# Designing a minibinder against an Acinetobacter surface-adhesin E family protein

The target was a surface-adhesin E family protein from Acinetobacter, possibly a single domain of it. Its binding site consisted mainly of β-strands and neighbouring loops.

Target sequence: MSNVCLITFWYSLFIHVERRMNKLLFIALLLLGTNSLAATWEKVGENNASKYYFDSDSITPVNFKGKNIIKAWEKVVVKKPNGNTYKINDEVLSLTYFDCGSRLSGTKEIVTKRNGREIEDLSVSTNYPSLNDVVPESATEATFNSVCTTYQIKTGTRS

Starting binder sequence: KKKKKTVDPDFMFIFQILLNLLEEFRSLSDEKKEEGGDAVFFFDIVEIVFSYFKKYLDSNAVN

Co-folded model of the target and the binder:
């Protein structure tokens, strides 16, 4: 074996490993950085009226009357206005509690943004929202399933 | 103008139900809305109820 072949082989391998590692480190830093600077909005779906998202970095455990469930922020971006209530590009943010095992959810807080400004912030007066059954075949169910699946993946509870 | 408000959890639940119903109506195609029928009439009533409920929340919410 010549020294030139060995050097060329290791040089090629080293460059490839460095470039791959640098890309992975950069991607990892971007993902970690989003936790402190901005939300990570994962798209759930879209129809003629709205786009639906949840913030995957906001999924956190919460104690609900002695039971450990999760909460997360969800977002609806308005595409079609309806009366004077919502305008195009309004963002309706909801802090929602999700009981994945019982298929219950409830909203603790709703924040409406328009043109980048909070125009309304409505929250429950109590420590806990009311939890209610998730309506089948609704946007709420789609978001519920996405949030609960994402939590299972992040916590390693998938089988 | 931003306001922070609090409401009873049951009113938050009702507000969410009304929002979900209005979203369903807004997702309908223009063709389905022009056909009229019980669904369109129902959503017109839901919008009226929502408007009054929103006014109630704005008047009685705790800052």
């Amino acid at each position: 074996m010549s020294n030139v072949c060995l050097i060329t082989f290791w040089y090629s391998l080293f460059i490839h490993v460095e470039r791959r590692m640098n890309k992975l480190l950069f991607i990892a830093l971007l993902l970690l950085g989003t936790n402190s600077l901005a939300a990570t909005w994962e798209k759930v779906g879209e129809n003629n009226a709205s786009k639906y998202y949840f913030d995957s970095d906001s999924i956190t455990p919460v104690n609900f009357k002695g039971k450990n469930i999760i909460k997360a922020w969800e977002k609806v971006v308005v595409k079609k206005p309806n009366g004077n209530t919502y305008k195009i590009n309004d963002e309706v943010l909801s802090l929602t509690y999700f009981d994945c095992g019982s298929r219950l959810s409830g909203t603790k807080e709703i924040v409406t943004k328009r043109n980048g400004r909070e125009i309304e912030d409505l929250s429950v007066s109590t420590n806990y929202p009311s939890l209610n059954d998730v309506v089948p075949e609704s946007a709420t169910e789609a978001t519920f399933n996405s949030v609960c699946t994402t939590y299972q993946i992040k916590t390693g509870t998938r089988s | 103008k931003k306001k922070k408000k609090t409401v009873d959890p049951d009113f938050m639940f009702i507000f969410q139900i009304l929002l979900n119903l209005l979203e369903e109506f807004r997702s309908l195609s223009d063709e389905k809305k022009e056909e009229g029928g019980d669904a369109v009439f129902f959503f017109d009533i839901v919008e009226i109820v929502f408007s009054y409920f929103k006014k109630y929340l704005d008047s009685n919410a705790v800052n």

The 63-residue binder paired a short strand with the backbone of target D121, S123 and S125. Its first helix ran across target L122, I110 and Y86, while its second lay near target T85 and E120.

Each candidate was made from the best design so far, and its substitutions were carried forward only if it ranked higher. All structures, and every gain, loss or lack of change, were computed rather than measured.

## 1. K2D

Binder K2, in the N-terminal loop, formed a salt bridge with target E118. Reversing its charge left computed binding about the same. D2 had no lasting contact, while binder K3 reached target I119, suggesting that the bridge was dispensable.

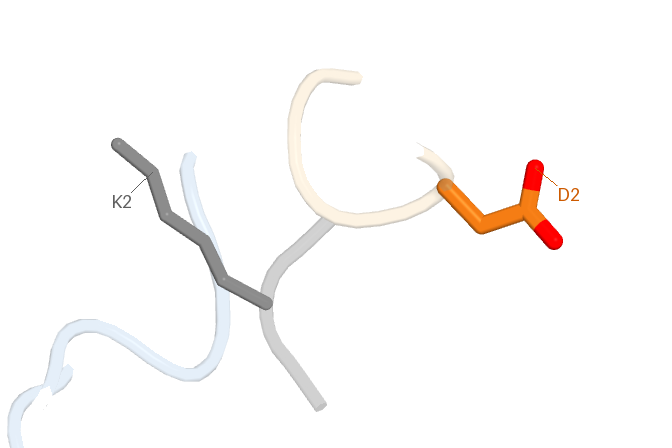
K2D, with the old binder overlaid on the new pose, the old side chain gray and the new orange; target residues, blue elsewhere, are too distant to appear. In every panel, a dashed line is a polar contact in that particular model; the text follows the consensus of the predictions, so the two can differ.

## 2. L19F/E23M

In the first helix, L19 rested on target Y86, and E23 hydrogen-bonded to target N47, S50 and Y52. Predicted affinity rose, and both substitutions were kept. F19 spanned target V76, Y86 and V92, whereas M23 only grazed its neighbours. The larger ring may have filled this hydrophobic patch better, or removing a nearby charge may have helped; the two effects were not separated.

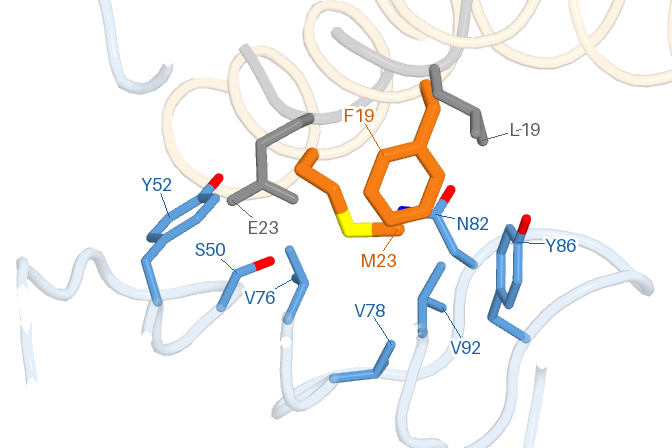
L19F/E23M among target S50, Y52, V76, N82, Y86 and V92.

## 3. K5Y/E47Y

Strand residue K5 paired with the target backbone and formed a salt bridge with target E120; second-helix E47 hydrogen-bonded to the backbone of target G83. The predicted effect was neutral. Y5 kept the pairing, hydrogen-bonded to target E120 and touched L122, while Y47 leaned on target G83. The exchanged contacts apparently had similar value.

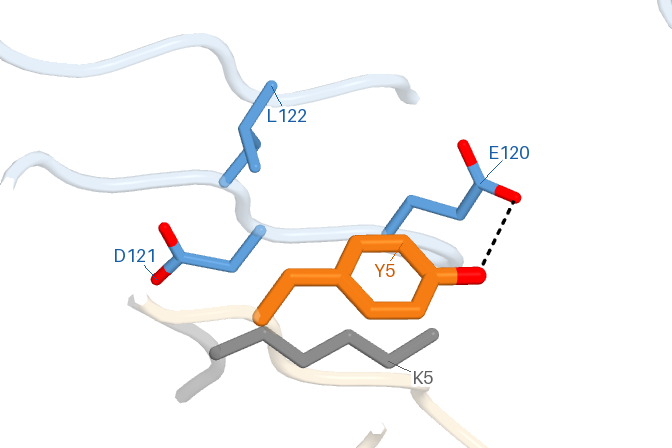
K5Y beside target E120, D121 and L122.

## 4. S27D

First-helix S27 touched target N47 and hydrogen-bonded to the backbone of target N48. The candidate ranked about level. Aspartate reproduced both contacts, so its charge seemed to add little.

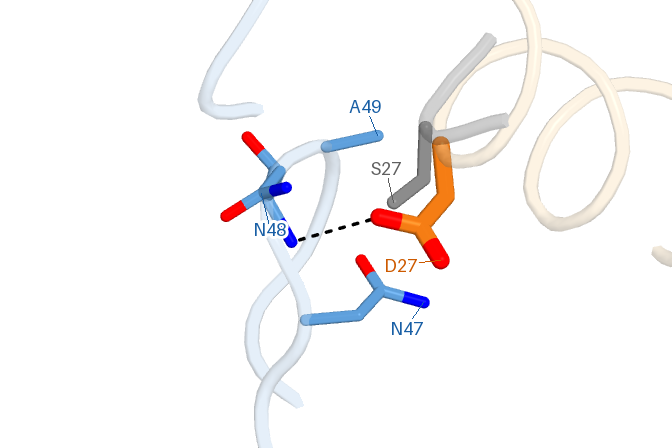
S27D beside target N47, N48 and A49.

## 5. F13G/K54F

F13, in the first helix, lay against target N132, and K54, in the second, formed a salt bridge with target E120. Computed binding went down. Neither replacement held a stable contact with the target. Either loss could have been responsible, and flexible glycine may also have weakened the helix.

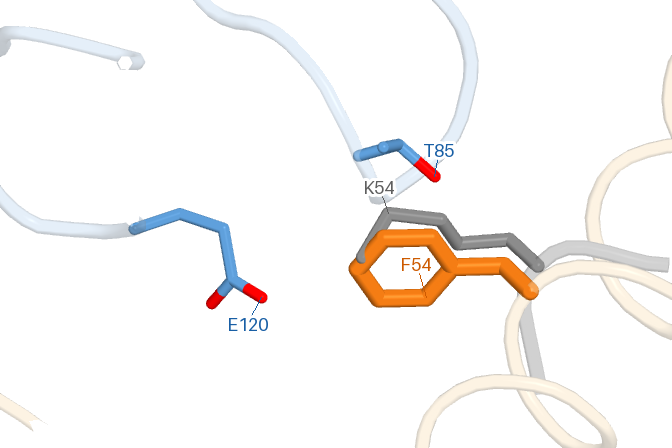
K54F with target T85 and E120.

## 6. M12S/F13T

First-helix M12 nestled among target T107, I110, L122, S123 and V124, while F13 touched target N132. The predicted effect was negative. S12 hydrogen-bonded to the backbone of target T107, and T13 to target N132, but binder V7 and L57 lost contact with target L122. Small polar groups probably could not replace the broad hydrophobic packing.

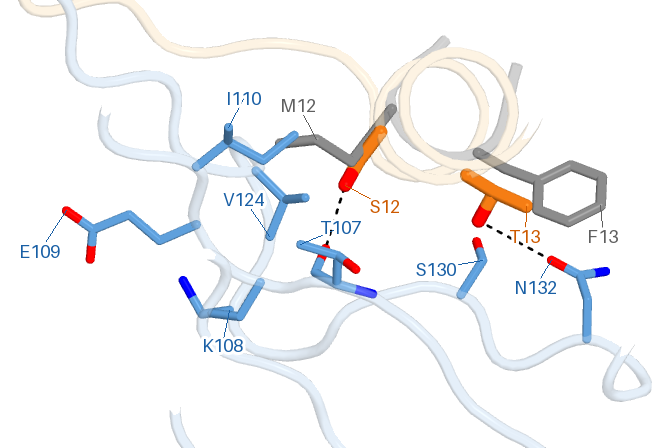
M12S/F13T near target T107, I110, V124 and N132.

## 7. K2A/K4R

Binder K2 had its salt bridge with target E118, while strand residue K4 only brushed target D121. This candidate ranked higher and became the best design so far. A2 lay against target E118, I119 and E120, and R4 formed salt bridges with target E109 and D121. Arginine plausibly suited this acidic surface, although the closer fit of alanine could equally have mattered.

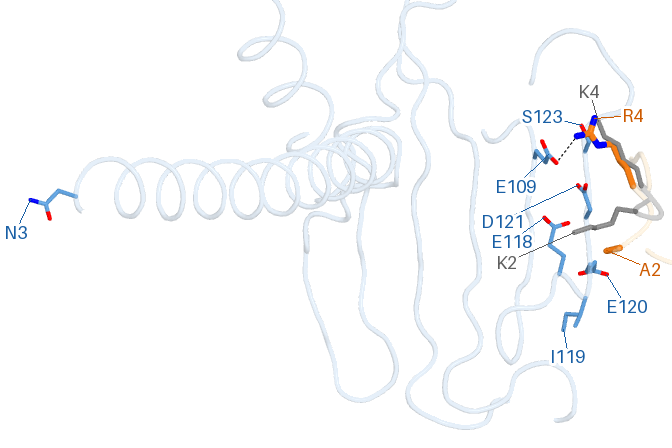
K2A/K4R with target E109, E118, I119, E120, D121 and S123.

## 8. F13M

Binder F13 rested on target N132. With methionine there, predicted affinity held steady. M13 kept the contact, implying that an aromatic ring was unnecessary.

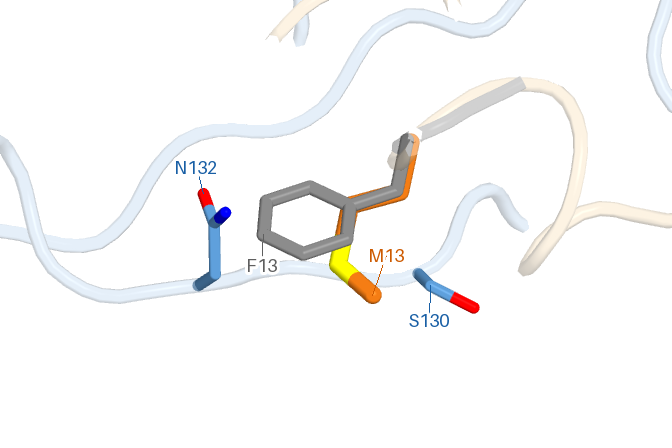
F13M near target S130 and N132.

## 9. P9R/S27D

P9, at the start of the first helix, touched target V124 and T126; binder S27 met target N47 and N48. Computed binding hardly moved. R9 retained target V124 but approached the like-charged target K65, and D27 added a hydrogen bond to target N48. Since S27D alone had been neutral, arginine also appeared tolerated.

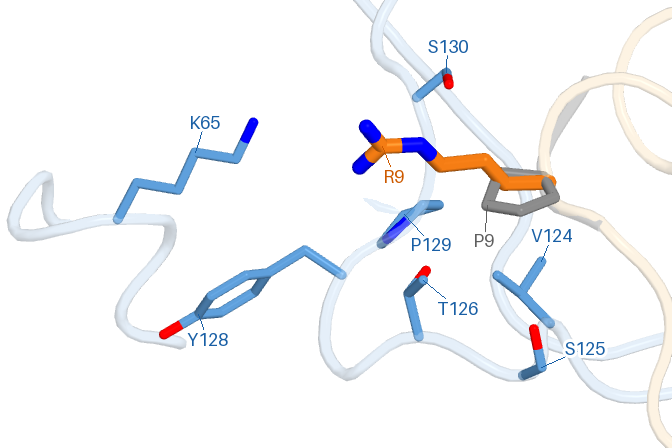
P9R near target K65, V124, T126 and S130.

## 10. R4T/K5L

In the strand, R4 bridged to target E109 and D121, while K5 paired with the target backbone and touched target L122. The ranking was essentially unchanged. T4 lost the bridges, L5 preserved the lysine's contacts, and binder K3 gained backbone hydrogen bonds to target I119 and D121. Either the longer pairing compensated or the bridges contributed little.

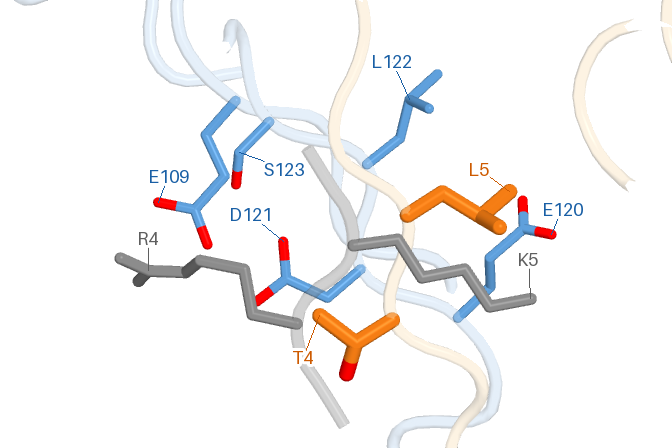
R4T/K5L with target E109, D121, L122 and S123.

## 11. K1G/L22F

The binder's terminal K1 sat near the like-charged target R117, and first-helix L22 touched target N82 and Y86. Predicted affinity fell. G1 skimmed target E118, F22 lacked the contact with target Y86, and binder M23 lost target N82. A poorly fitting ring was a plausible cause, though the glycine could not be excluded.

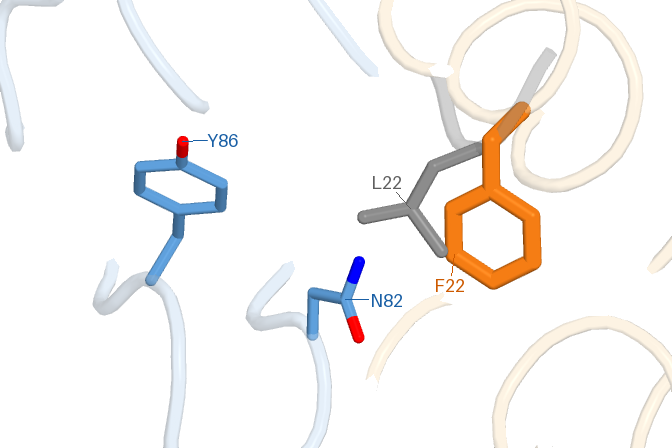
L22F beside target N82 and Y86.

## 12. P9E/D30E

Binder P9 contacted target V124 and T126, while D30, far along the same helix, formed a salt bridge with target K80. The pair made no appreciable difference to computed binding. E9 hydrogen-bonded to target T126 and S130, and E30 kept the bridge. The new bonds may merely have replaced bonds to water.

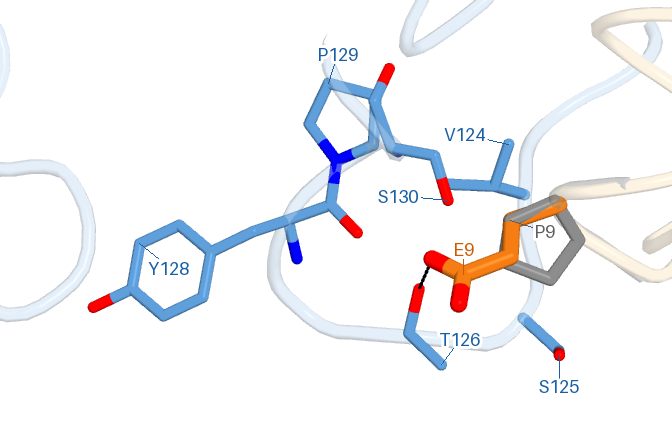
P9E near target V124, T126 and S130.

## 13. P9D/F15Y

In the first helix, P9 lay on target V124 and T126, and F15 on target I110. The candidate ranked lower. D9 hydrogen-bonded to target T126 and S130 but lost V124; Y15 hydrogen-bonded to target Y86 and E120. The lost packing, or the cost of placing a hydroxyl beside hydrophobic residues, may have outweighed these bonds.

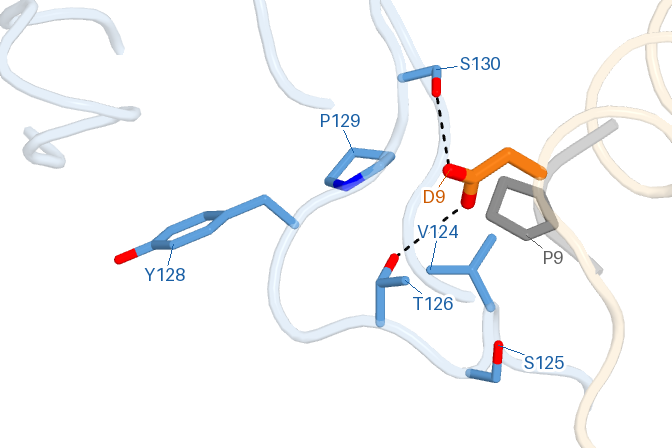
P9D with target V124, T126 and S130.

## 14. R4Q/M23K

Binder R4 formed salt bridges with target E109 and D121, and M23 now rested on target N82 and Y86. Computed binding went down sharply. Q4 hydrogen-bonded to target E109, while K23 shifted toward target Y52, V76 and A139 and formed a salt bridge with target E74. Binder Q16, L22 and R26 all lost contacts. The lysine may have partly buried its charge and disturbed the seating of the helix.

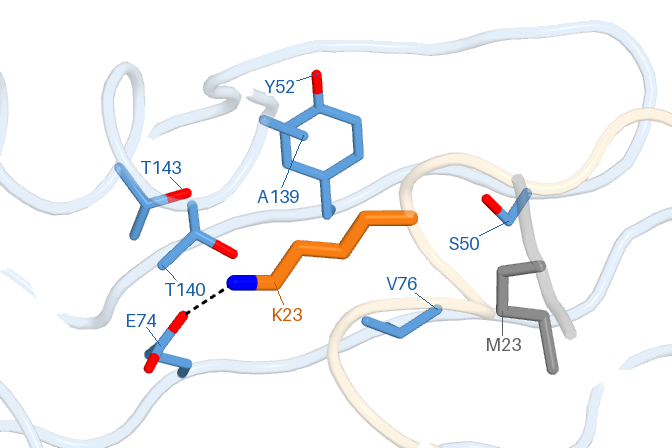
M23K near target Y52, E74, V76 and A139, with the old binder overlaid on the new pose.

## 15. R4Q/E31R

Binder R4 bridged to target E109 and D121, whereas first-helix E31 scarcely reached target N48. Predicted affinity stayed level. Q4 hydrogen-bonded to both acidic residues, and R31 remained peripheral. This tolerance of R4Q pointed to M23K as the likelier cause of the preceding drop.

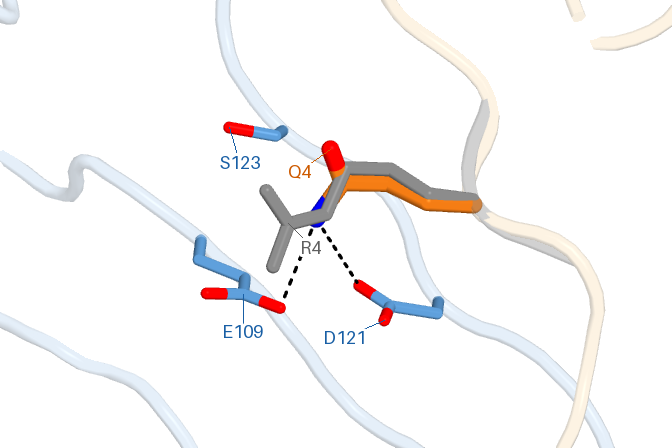
R4Q beside target E109, D121 and S123.

## 16. Q16V/F43Y

First-helix Q16 hydrogen-bonded to target T107 and touched I110; second-helix F43 made only glancing contact with target N82. The predicted effect was positive, and both substitutions were carried forward. V16 sat against target T107, while Y43 hydrogen-bonded to target N82 and the backbone of G83. The hydroxyl may have secured this loop, and valine may have been easier to bury, but neither was tested alone.

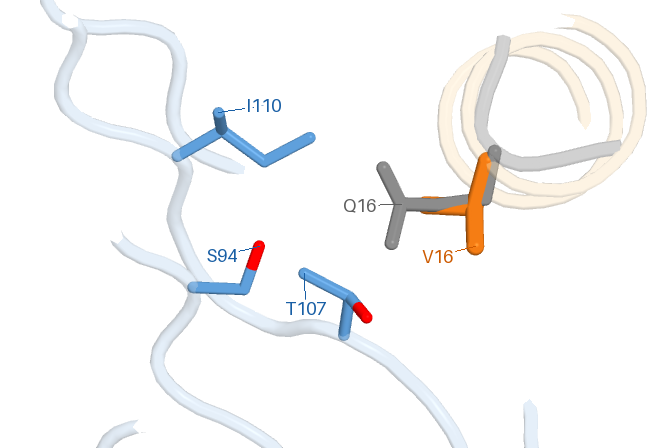
Q16V with target S94, T107 and I110.

## 17. K5I

Binder K5 paired with the backbone of target D121 and S123 and touched L122. Computed binding went up, so isoleucine was retained. I5 kept these contacts and also leaned on target E120. Binder K3 extended the pairing, although R4 lost its bridge to target E109. Tyrosine and leucine here had been neutral in double substitutions, so the strand preference of β-branched isoleucine may have mattered more than hydrophobicity alone.

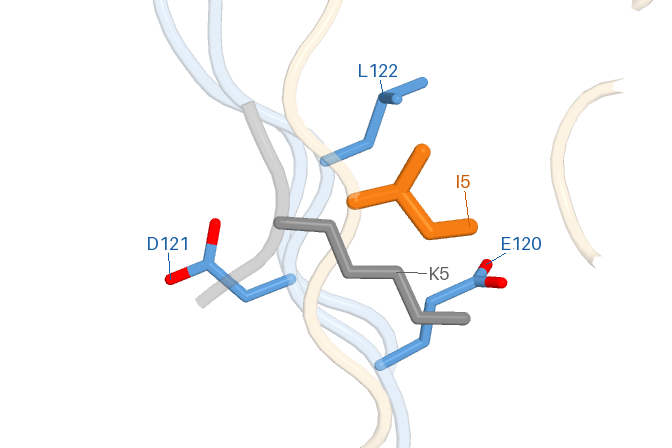
K5I beside target E120, D121 and L122.

## 18. L22F/S27D

Binder L22 touched target N82 and Y86, with its backbone hydrogen-bonded to N82; S27 contacted target N47 and N48. Predicted affinity fell steeply. F22 kept only its packing against target N82, D27 added a hydrogen bond to target N48, and binder Y43 and E47 lost contacts with target G83. Because S27D had been neutral earlier, the bulky ring was the likelier cause, perhaps by displacing the target loop.

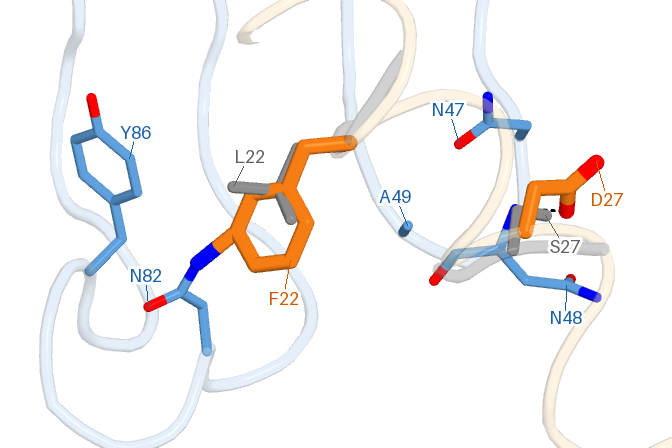
L22F/S27D among target N47, N48, A49, N82 and Y86.

## The final design and the target's preferences

Candidate 17 was the best overall. It carried K2A/K4R/K5I/Q16V/L19F/E23M/F43Y and ranked far above the starting design, with a confidently predicted interface.

Final binder sequence: KAKRITVDPDFMFIFVILFNLLMEFRSLSDEKKEEGGDAVFFYDIVEIVFSYFKKYLDSNAVN

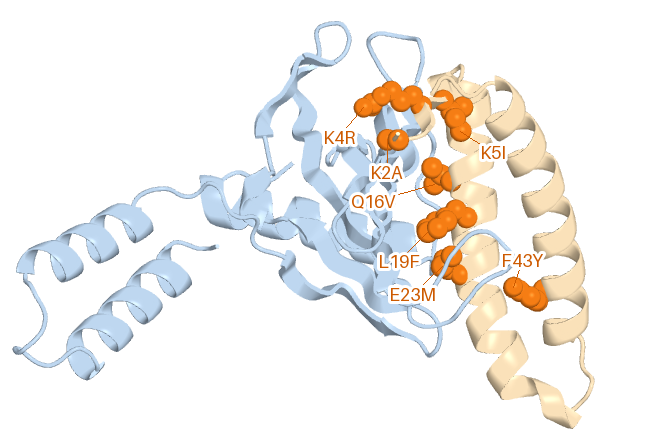
The final complex, with the target pale blue, the binder pale orange and substituted side chains as orange spheres.

The predictions favored a binder strand paired along target I119 to S125, with isoleucine at binder position 5. Alanine at 2 and arginine at 4 helped as a pair, although position 4 also tolerated neutral polar residues.

Along the first helix, they favored hydrophobic side chains: M12 and F15 against target I110 and L122, F19 across target V76, Y86 and V92, and L22 and M23 beside target Y86. Binder V16 helped together with Y43, whose hydroxyl could bond to the target's N82–G83 loop. Binder positions 27, 30 and 31 accepted the charged replacements tried, without benefit.

The predictions argued against phenylalanine at binder position 22 and lysine at 23. Less certainly, since these changes came only in pairs, they disfavored shrinking residues 12 and 13, removing the K54 salt bridge, and combining D9 with Y15. Added hydrogen bonds were generally a poor exchange for hydrophobic packing.